# Antibody variants against a NERD domain-containing protein

The target is a NERD domain-containing protein from the PVC group: MPIPLKVEKQLFEFGDRWRSAFKYDGTDFYNKEAKRLGGEVKGKAESARAVDLIGLHEASGLWLLEAKDFRGHRSANKRRIQGEVALEVAVKVRDTVAALVGAARKPVTEFPAGKLMKAFERNRPVTVVLWLEDDTFRDEAKAKHQLSVLNNVLKTQLAWLNARTLVLSSAVPNRINDLVVSNLPGAGR

The starting antibody Fv, numbered sequentially along its heavy (H:) and light (L:) chains: VH: EVQLVESGGGLVQPGGSLRLSCAASGFSSDNGALTWVRQAPGKGLEWIGYIHLPIDVMYYASWAKSRSTISRDTSKNTVYLQMGSLRAEDMAVYYCARQNFQIRPAIDAWGQGTTVTVSS VL: AIRMTQSPSSFSASTGDRVTITCQASESIGDRLSWYQQKPGKAPKLLIYYADDLQSGVPSRFSGSGSGTDFTLTISSLQPEDFATYYCAQFRGKKVTGFVFGGGTKVEIK

Structure prediction before any mutation:
């Protein structure tokens, strides 16, 4: 049975080869402990960022996934689709990795913190995914180009993690075994 | 801390129906799933069905599918099991339990159970 | 559907004994197996998941092993509180949904 996880109006279904998969930013650990920085900088409260989903695949190790759906909001997200979204994802990944180190040092039972920490060992793969939907992705060739541009930015920003980076969309065929992404009612509005 | 409280058990007649409740707390519905498991007197555990809370999708054991309904009231964070056409073999303790997607495949929290007695 | 066969169905043991309980799946389930302990009148309690991973708060005398179709639960030195019924369970993740439980193994005091 797949693990169905909802991000906004999209459904991510994790199949049998995933040992764990969960909505990380919906956990008590993140929201009640890791999110707080415990103070203000220039009068603003600081908070740690978080990716949407974390998965542990039996063959390809740790996956950190962020989903963004810009459909129906083109003018508001123009700069993000051109490049800024990749920087946003990189910050969320950095903060998530830091929080996972903290989780592994505590008796966290919401998710397998110890196993996630082992997935960061030197010779184990880490994959970062940006799943992106946008109205400008009507042409597959143009979509593939823009996804590649974003992926180059993301790869550069995450070089310190030595992560494999993927920028994906329903507009361009992909071959992620055991992961299916679909729309829920109201997607794209 | 995860807490699961079943209620609604009691005496029913053959051919009658049951409606059990499970009040759930202590975990996010973003990652939660609830399952119903029963145990007849002196017998083993038998899975009935499952609801995936993020999308309200239900799954049933093949023997239970034709006469069971699992439903949810999101306003009360409560899941229900309705079962009709009850028979003597349906006499059991009925457990509500949490399936932890993060530690799959496992049921890591169980209620205390509610007893259903089917009169002869 | 996958069937789970536990052996033995019951046996007697003394405090301090090493106890081994087996569970066999009718087809390969990889490591998708969990172990539960149930005392009379109580709900089951998770002991082991993914065949050999110990649940938080479970004493280290419990261990699991196996993959594919053959699995074991081992109690290295039986304690008075360990006299209970033990169940294996498989979460069917390939073609059929739901949990399939073994028939149980009752560990009784000798």
């Amino acid at each position: 049975m797949p693990i169905p996880l909802k991000v906004e109006k999209q459904l991510f279904e994790f199949g049998d080869r995933w040992r764990s998969a969960f909505k990380y930013d919906g956990t008590d650990f993140y929201n009640k402990e890791a999110k707080r920085l415990g103070g203000e900088v220039k009068g603003k409260a600081e908070s740690a960022r978080a990716v949407d989903l974390i998965g542990l695949h039996e063959a390809s190790g740790l996956w950190l996934l962020e989903a963004k759906d810009f459909r129906g909001h083109r003018s508001a997200n123009k700069r993000r689709i051109q490049g800024e979204v990749a920087l946003e994802v990189a910050v969320k990944v950095r903060d998530t990795v830091a929080a996972l180190v903290g989780a592994a040092r505590k008796p966290v039972t919401e998710f397998p913190a110890g196993k996630l920490m082992k997935a960061f060992e030197r010779n184990r793969p880490v994959t970062v995914v940006l799943w992106l939907e946008d109205d400008t992705f009507r042409d597959e060739a143009k979509a593939k180009h823009q996804l590649s541009v974003l992926n180059n930015v993301l790869k550069t920003q995450l070089a310190w993690l030595n992560a494999r980076t993927l920028v994906l969309s329903s507009a361009v065929p992909n071959r992620i075994n055991d992961l299916v992404v679909s729309n829920l009612p109201g997607a794209g509005r | 801390e995860v807490q699961l409280v079943e209620s609604g058990g009691g005496l029913v007649q053959p051919g009658g129906s049951l409606r059990l409740s499970c009040a759930a707390s202590g975990f996010s519905s973003d990652n939660g799933a609830l399952t119903w498991v029963r145990q007849a007197p002196g017998k083993g555990l038998e899975w009935i069905g499952y609801i995936h809370l993020p999308i309200d999708v239900m799954y049933y054991a093949s023997w239970a599918k034709s006469r069971s309904t699992i439903s949810r009231d999101t306003s009360k964070n409560t899941v229900y099991l309705q079962m009709g056409s009850l028979r003597a073999e349906d006499m059991a303790v009925y457990y509500c339990a949490r399936q932890n997607f993060q530690i799959r495949p496992a049921i890591d929290a169980w209620g205390q159970g509610t007893t259903v007695t089917v009169s002869s | 559907a996958i069937r789970m066969t536990q052996s033995p169905s019951s046996f007697s043991a003394s405090t301090g004994d090493r106890v081994t309980i087996t569970c066999q799946a009718s087809e390969s389930i990889g490591d998708r197996l969990s172990w539960y302990q149930q005392k009379p009148g109580k709900a089951p309690k998770l002991l082991i998941y993914y065949a050999d991973d110990l649940q938080s708060g479970v004493p280290s005398r419990f261990s699991g092993s196996g993959s594919g179709t053959d699995f074991t639960l081992t109690i290295s030195s039986l304690q008075p509180e360990d006299f209970a019924t033990y169940y294996c369970a498989q979460f069917r993740g390939k073609k059929v949904t739901g949990f399939v439980f073994g028939g149980g193994t009752k560990v009784e005091i000798k």

All structures and binding changes here are computed predictions, not laboratory observations.

## Variant 1

Before ordering H:P54S/H:Y59V/L:D31E, should we expect it to hurt binding?

Result: Yes, predicted binding suffers. The longer L:E31 in CDR-L1 keeps the salt bridge to target R19, H:V59 still touches target M1, and H:S54 settles against target K6. Neighbouring L:R32, however, loses its salt bridge to target E58, which may contribute.

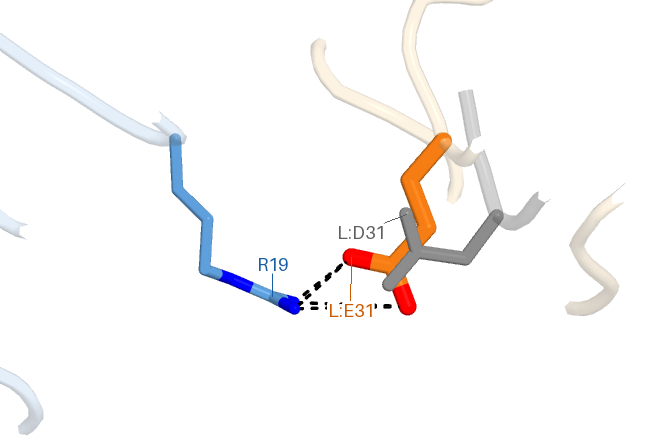
L:D31E beside target R19, with the old side chain gray, the new one orange and target residues blue. The close-ups each come from a single predicted structure, whose polar contacts are dashed; the description keeps to bonds found in a majority of the models.

## Variant 2

Is H:I103N/L:Y50M/L:F91W predicted to be the better binder?

Result: No, predicted worse. H:N103 in CDR-H3 gains contact with target F22, E110 and F111, and both light-chain replacements reach more residues. But L:M50 lacks tyrosine's hydrogen bond to the target R19 backbone, and CDR-H1 loses contacts with target F22, K23 and G26. These losses may outweigh the gains.

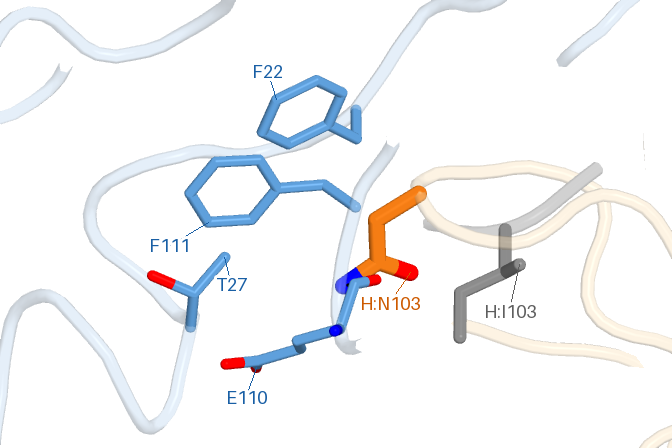
H:I103N near target F22, E110 and F111, with the old binder overlaid on the new pose.

## Variant 3

Up, down or flat: predicted binding after L:D31W/L:R32K?

Result: Down, with no reliable pose to inspect. In the current lead, L:D31 pairs with target R19, while L:R32 bonds to target E58 and the D16 backbone. Tryptophan cannot form a salt bridge, and lysine offers fewer hydrogen bonds than arginine, so either could be responsible.

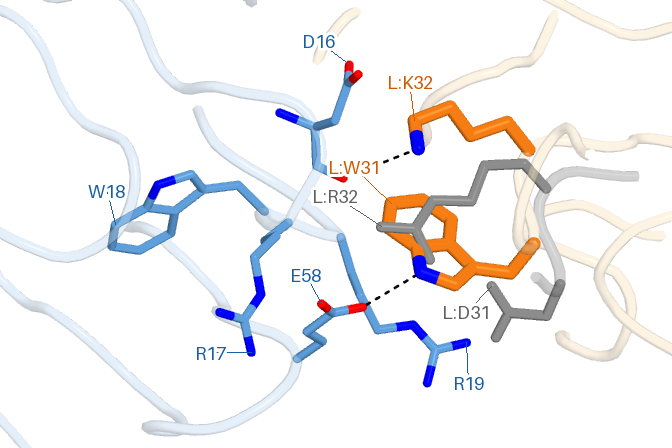
L:R32K and L:D31W near target D16, R19 and E58.

## Variant 4

If we swap in H:P54Y/H:Q102H/L:T97W, does the modelled hold on the target change?

Result: Yes, it weakens greatly, and the pose is uncertain. H:Q102 had rested against target F22, E110 and F111, L:T97 against M1, and H:P54 only grazed K6. The new rings may crowd these sites.

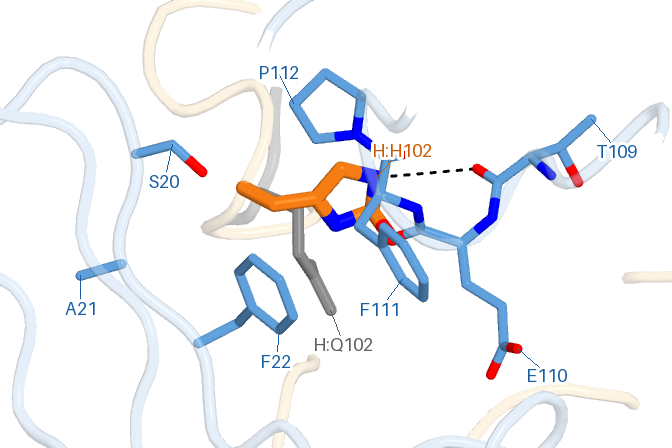
H:Q102H near target S20, F22, E110 and F111.

## Variant 5

What is H:S28N/H:R104L/L:K94R predicted to do to binding?

Result: Likely little, so the current lead stays. H:N28 preserves the hydrogen bond to the target G26 backbone. H:L104 gives up packing on target I3 and a salt bridge to D16, while L:R94 gains a bridge to target E58 but approaches the like-charged R17. The effects may cancel.

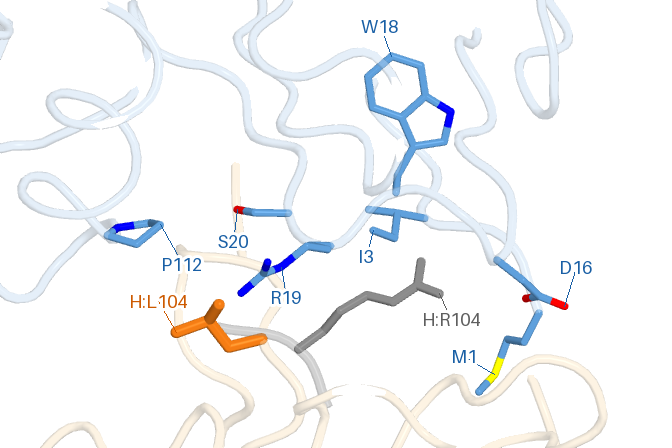
H:R104L near target I3, D16, R19 and P112.

## Variant 6

Would ordering H:D30Y/L:D31W/L:G93Y mean accepting weaker predicted binding?

Result: Yes, much weaker, and no dependable pose emerges. Large aromatics replace H:D30 against target K23, the L:D31 charge facing target R19, and L:G93, whose backbone bonds to target M1. Both crowding and lost charge are plausible causes.

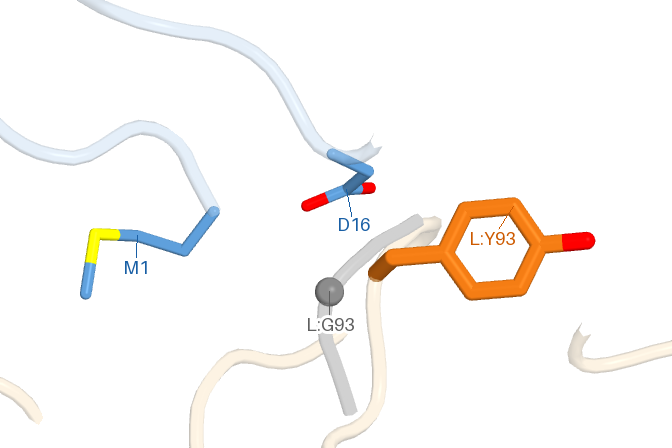
L:G93Y near target M1 and D16.

## Variant 7

Is H:R104P/L:G93R predicted to bind better?

Result: Yes, and it becomes the current lead. L:R93 in CDR-L3 keeps glycine's backbone bond to target M1. It adds packing on target M1, I3 and D16, a salt bridge to D16, and hydrogen bonds to the backbone of M1, G15, D16 and W18. H:P104 merely brushes target R19, so the long, positive L:R93 appears to take over the old H:R104 role, though neither change is tested alone.

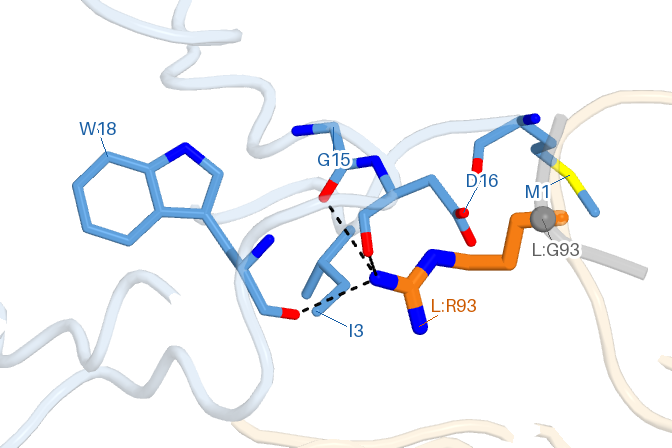
L:G93R among target M1, I3, G15, D16 and W18.

## Variant 8

Does predicted binding go up, down or stay flat with H:D30F/H:Y59F/L:Y50E?

Result: Sharply down, without a trustworthy pose. The changes remove an acid beside target K23, a hydroxyl from the ring touching target M1, and the ring lying on target R19. Which matters most is unresolved.

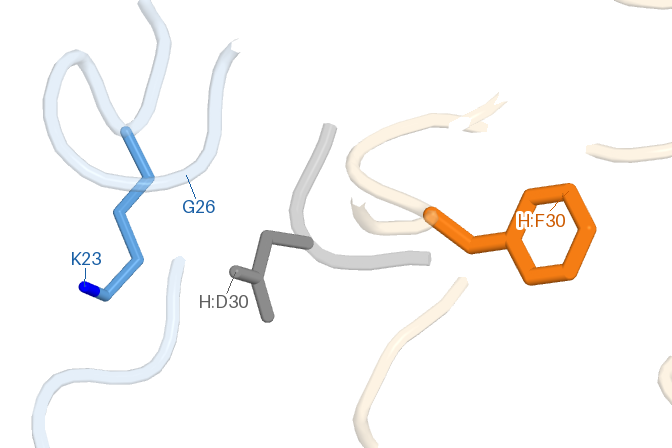
H:D30F near target K23 and G26, with the variant overlaid on the earlier design's pose.

## Variant 9

With H:G26Y/H:N31S/H:I103V swapped in, is the binder expected to hold on differently?

Result: Yes, far more weakly, and the model cannot place it confidently. H:G26 and H:I103 had only skimmed the target, whereas H:N31 packed on target F22 and K23 and bonded to the K23 backbone. Serine may be too short for that, or tyrosine may distort CDR-H1.

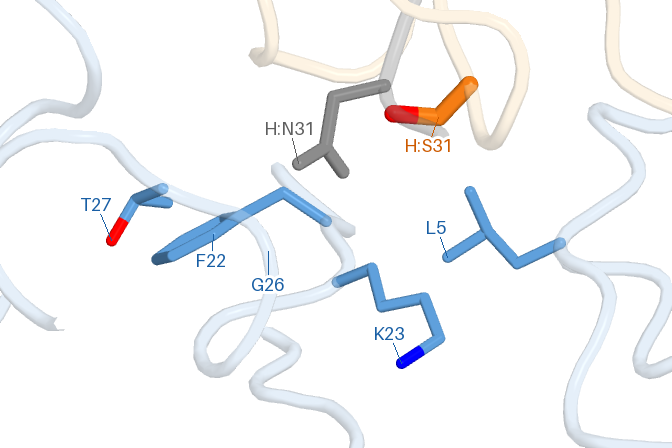
H:N31S near target F22 and K23.

## Variant 10

What is the likely effect of H:L34I/H:P54S/H:Q102A?

Result: It is predicted to enhance binding, and becomes the current lead. H:A102 loses glutamine's contacts with target E110 but keeps its backbone bond to S20 and its packing on F22 and F111. A methyl group thus seems sufficient beside these target rings. Neither H:I34 nor H:S54 makes steady target contact, so the contacts do not explain the gain.

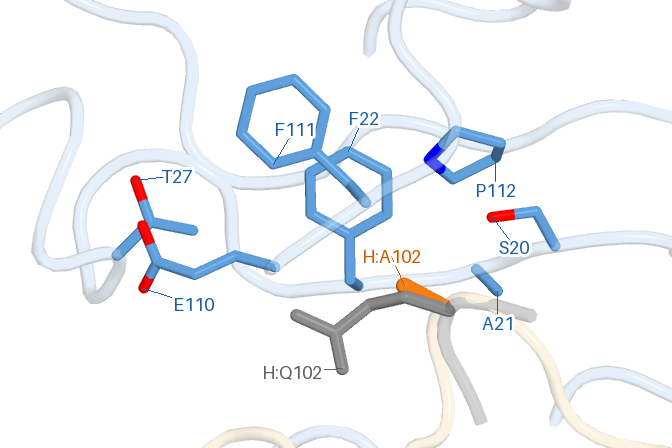
H:Q102A near target S20, F22, E110 and F111.

## Variant 11

Before H:N31A/H:Y59S/L:R92M goes on the order sheet, is it predicted to harm binding?

Result: Yes, binding is expected to suffer. None of the new residues steadily touches the target. H:A31 abandons target F22 and K23, and H:S59 leaves M1 and P2, while L:R92 had only grazed D16. New hydrogen bonds from H:S54 to target P4 and K6 apparently cannot compensate.

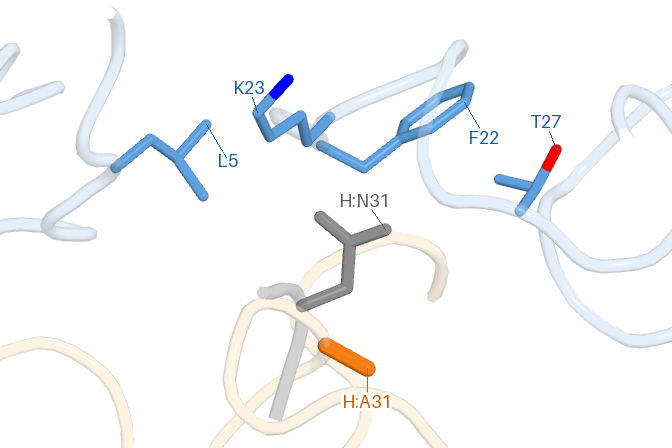
H:N31A near target F22 and K23.

## Variant 12

Does H:S28G/H:N31R/L:R32K make the better predicted binder?

Result: No, a worse one. H:R31 gains a salt bridge to target E110 but leaves F22 and K23. H:G28 has no hydroxyl to bond to target G26, and L:K32 loses the salt bridges to target D16 and E58. The new charge pairing seems a poor trade.

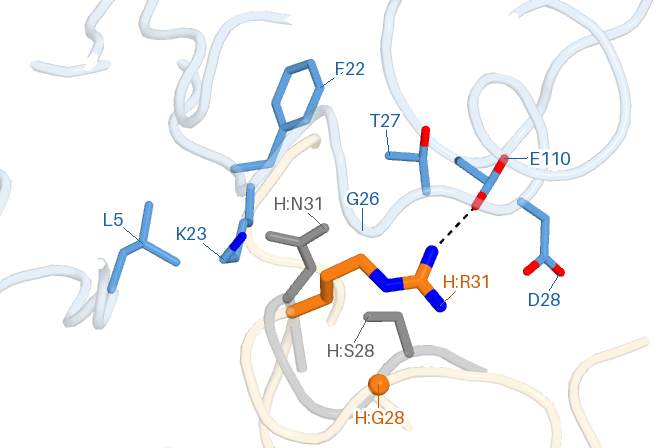
H:N31R and H:S28G near target F22, K23, G26 and E110.

## Variant 13

Up, down or flat: what is predicted for H:Y50R/H:I55V/H:Y59R?

Result: Flat, and the current lead stays. In CDR-H2, H:R50 loses a hydrogen bond to target P2 and scarcely reaches M1. H:V55 keeps target P4 but loses K6, and H:R59 still lies against M1. This loop appears to tolerate lighter contact.

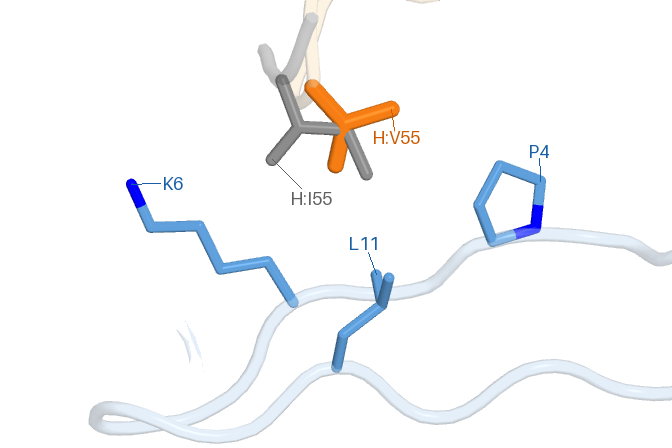
H:I55V near target P4, K6 and L11.

## Variant 14

If we swap in H:G32A/H:F101L/L:K94R, does the predicted grip differ?

Result: Yes, it tightens, making this the current lead. H:L101 gives up phenylalanine's packing on target I3 and P4, H:A32 makes no steady contact, and L:R94 touches target D16 as lysine did. Elsewhere, H:N100 gains a hydrogen bond to the target T109 backbone, H:I103 reaches F111, and L:Y50 reaches K115. CDR-H3 may be settling differently, but no single change can be credited.

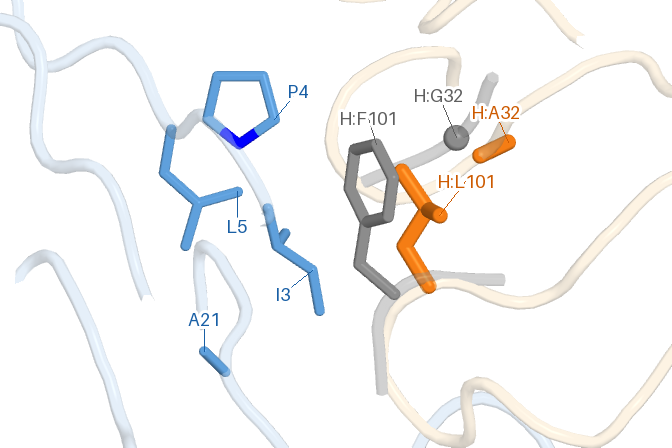
H:F101L and H:G32A near target I3, P4 and A21.

## What this target wants

Variant 14 is the best overall, with a confidently modelled interface and far better predicted binding than the start. It carries H:G32A/H:L34I/H:P54S/H:F101L/H:Q102A/H:R104P/L:G93R/L:K94R.

Final sequence: VH: EVQLVESGGGLVQPGGSLRLSCAASGFSSDNAAITWVRQAPGKGLEWIGYIHLSIDVMYYASWAKSRSTISRDTSKNTVYLQMGSLRAEDMAVYYCARQNLAIPPAIDAWGQGTTVTVSS VL: AIRMTQSPSSFSASTGDRVTITCQASESIGDRLSWYQQKPGKAPKLLIYYADDLQSGVPSRFSGSGSGTDFTLTISSLQPEDFATYYCAQFRRRKVTGFVFGGGTKVEIK

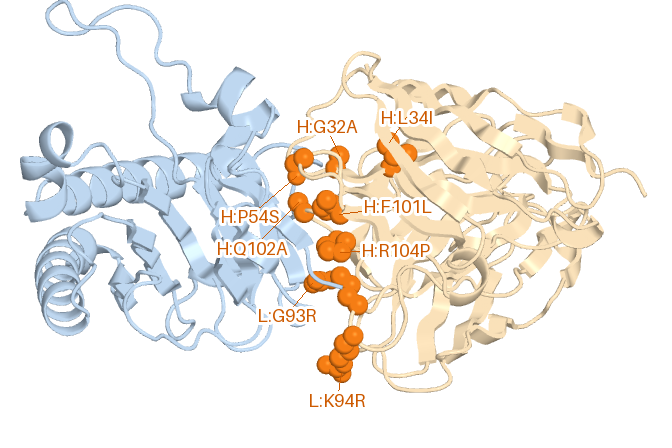
The final complex, with the target pale blue, the binder pale orange and changed side chains as orange spheres.

On the light chain, the predictions favor arginine at L:93, reaching between target M1 and the D16 loop. They also favor keeping matched charges: L:D31 for target R19, L:R32 for E58, and the never-varied L:D53 for K115. The L:Y50 ring covers target R19.

On the heavy chain, they favor polar side chains that bond to the target backbone: H:N31 at K23, serine or asparagine at H:28 for G26, and H:N100 at T109 and E110. Nonpolar H:A102 and H:I103 suit the target patch of F22, F111 and P112. CDR-H2 covers target M1 and P4 with more latitude.

The predictions argue against replacing H:N31, L:D31, L:R32 or L:Y50, and against introducing new aromatic side chains, since every variant doing so fared worse. All changes came in groups, so these preferences remain inferences.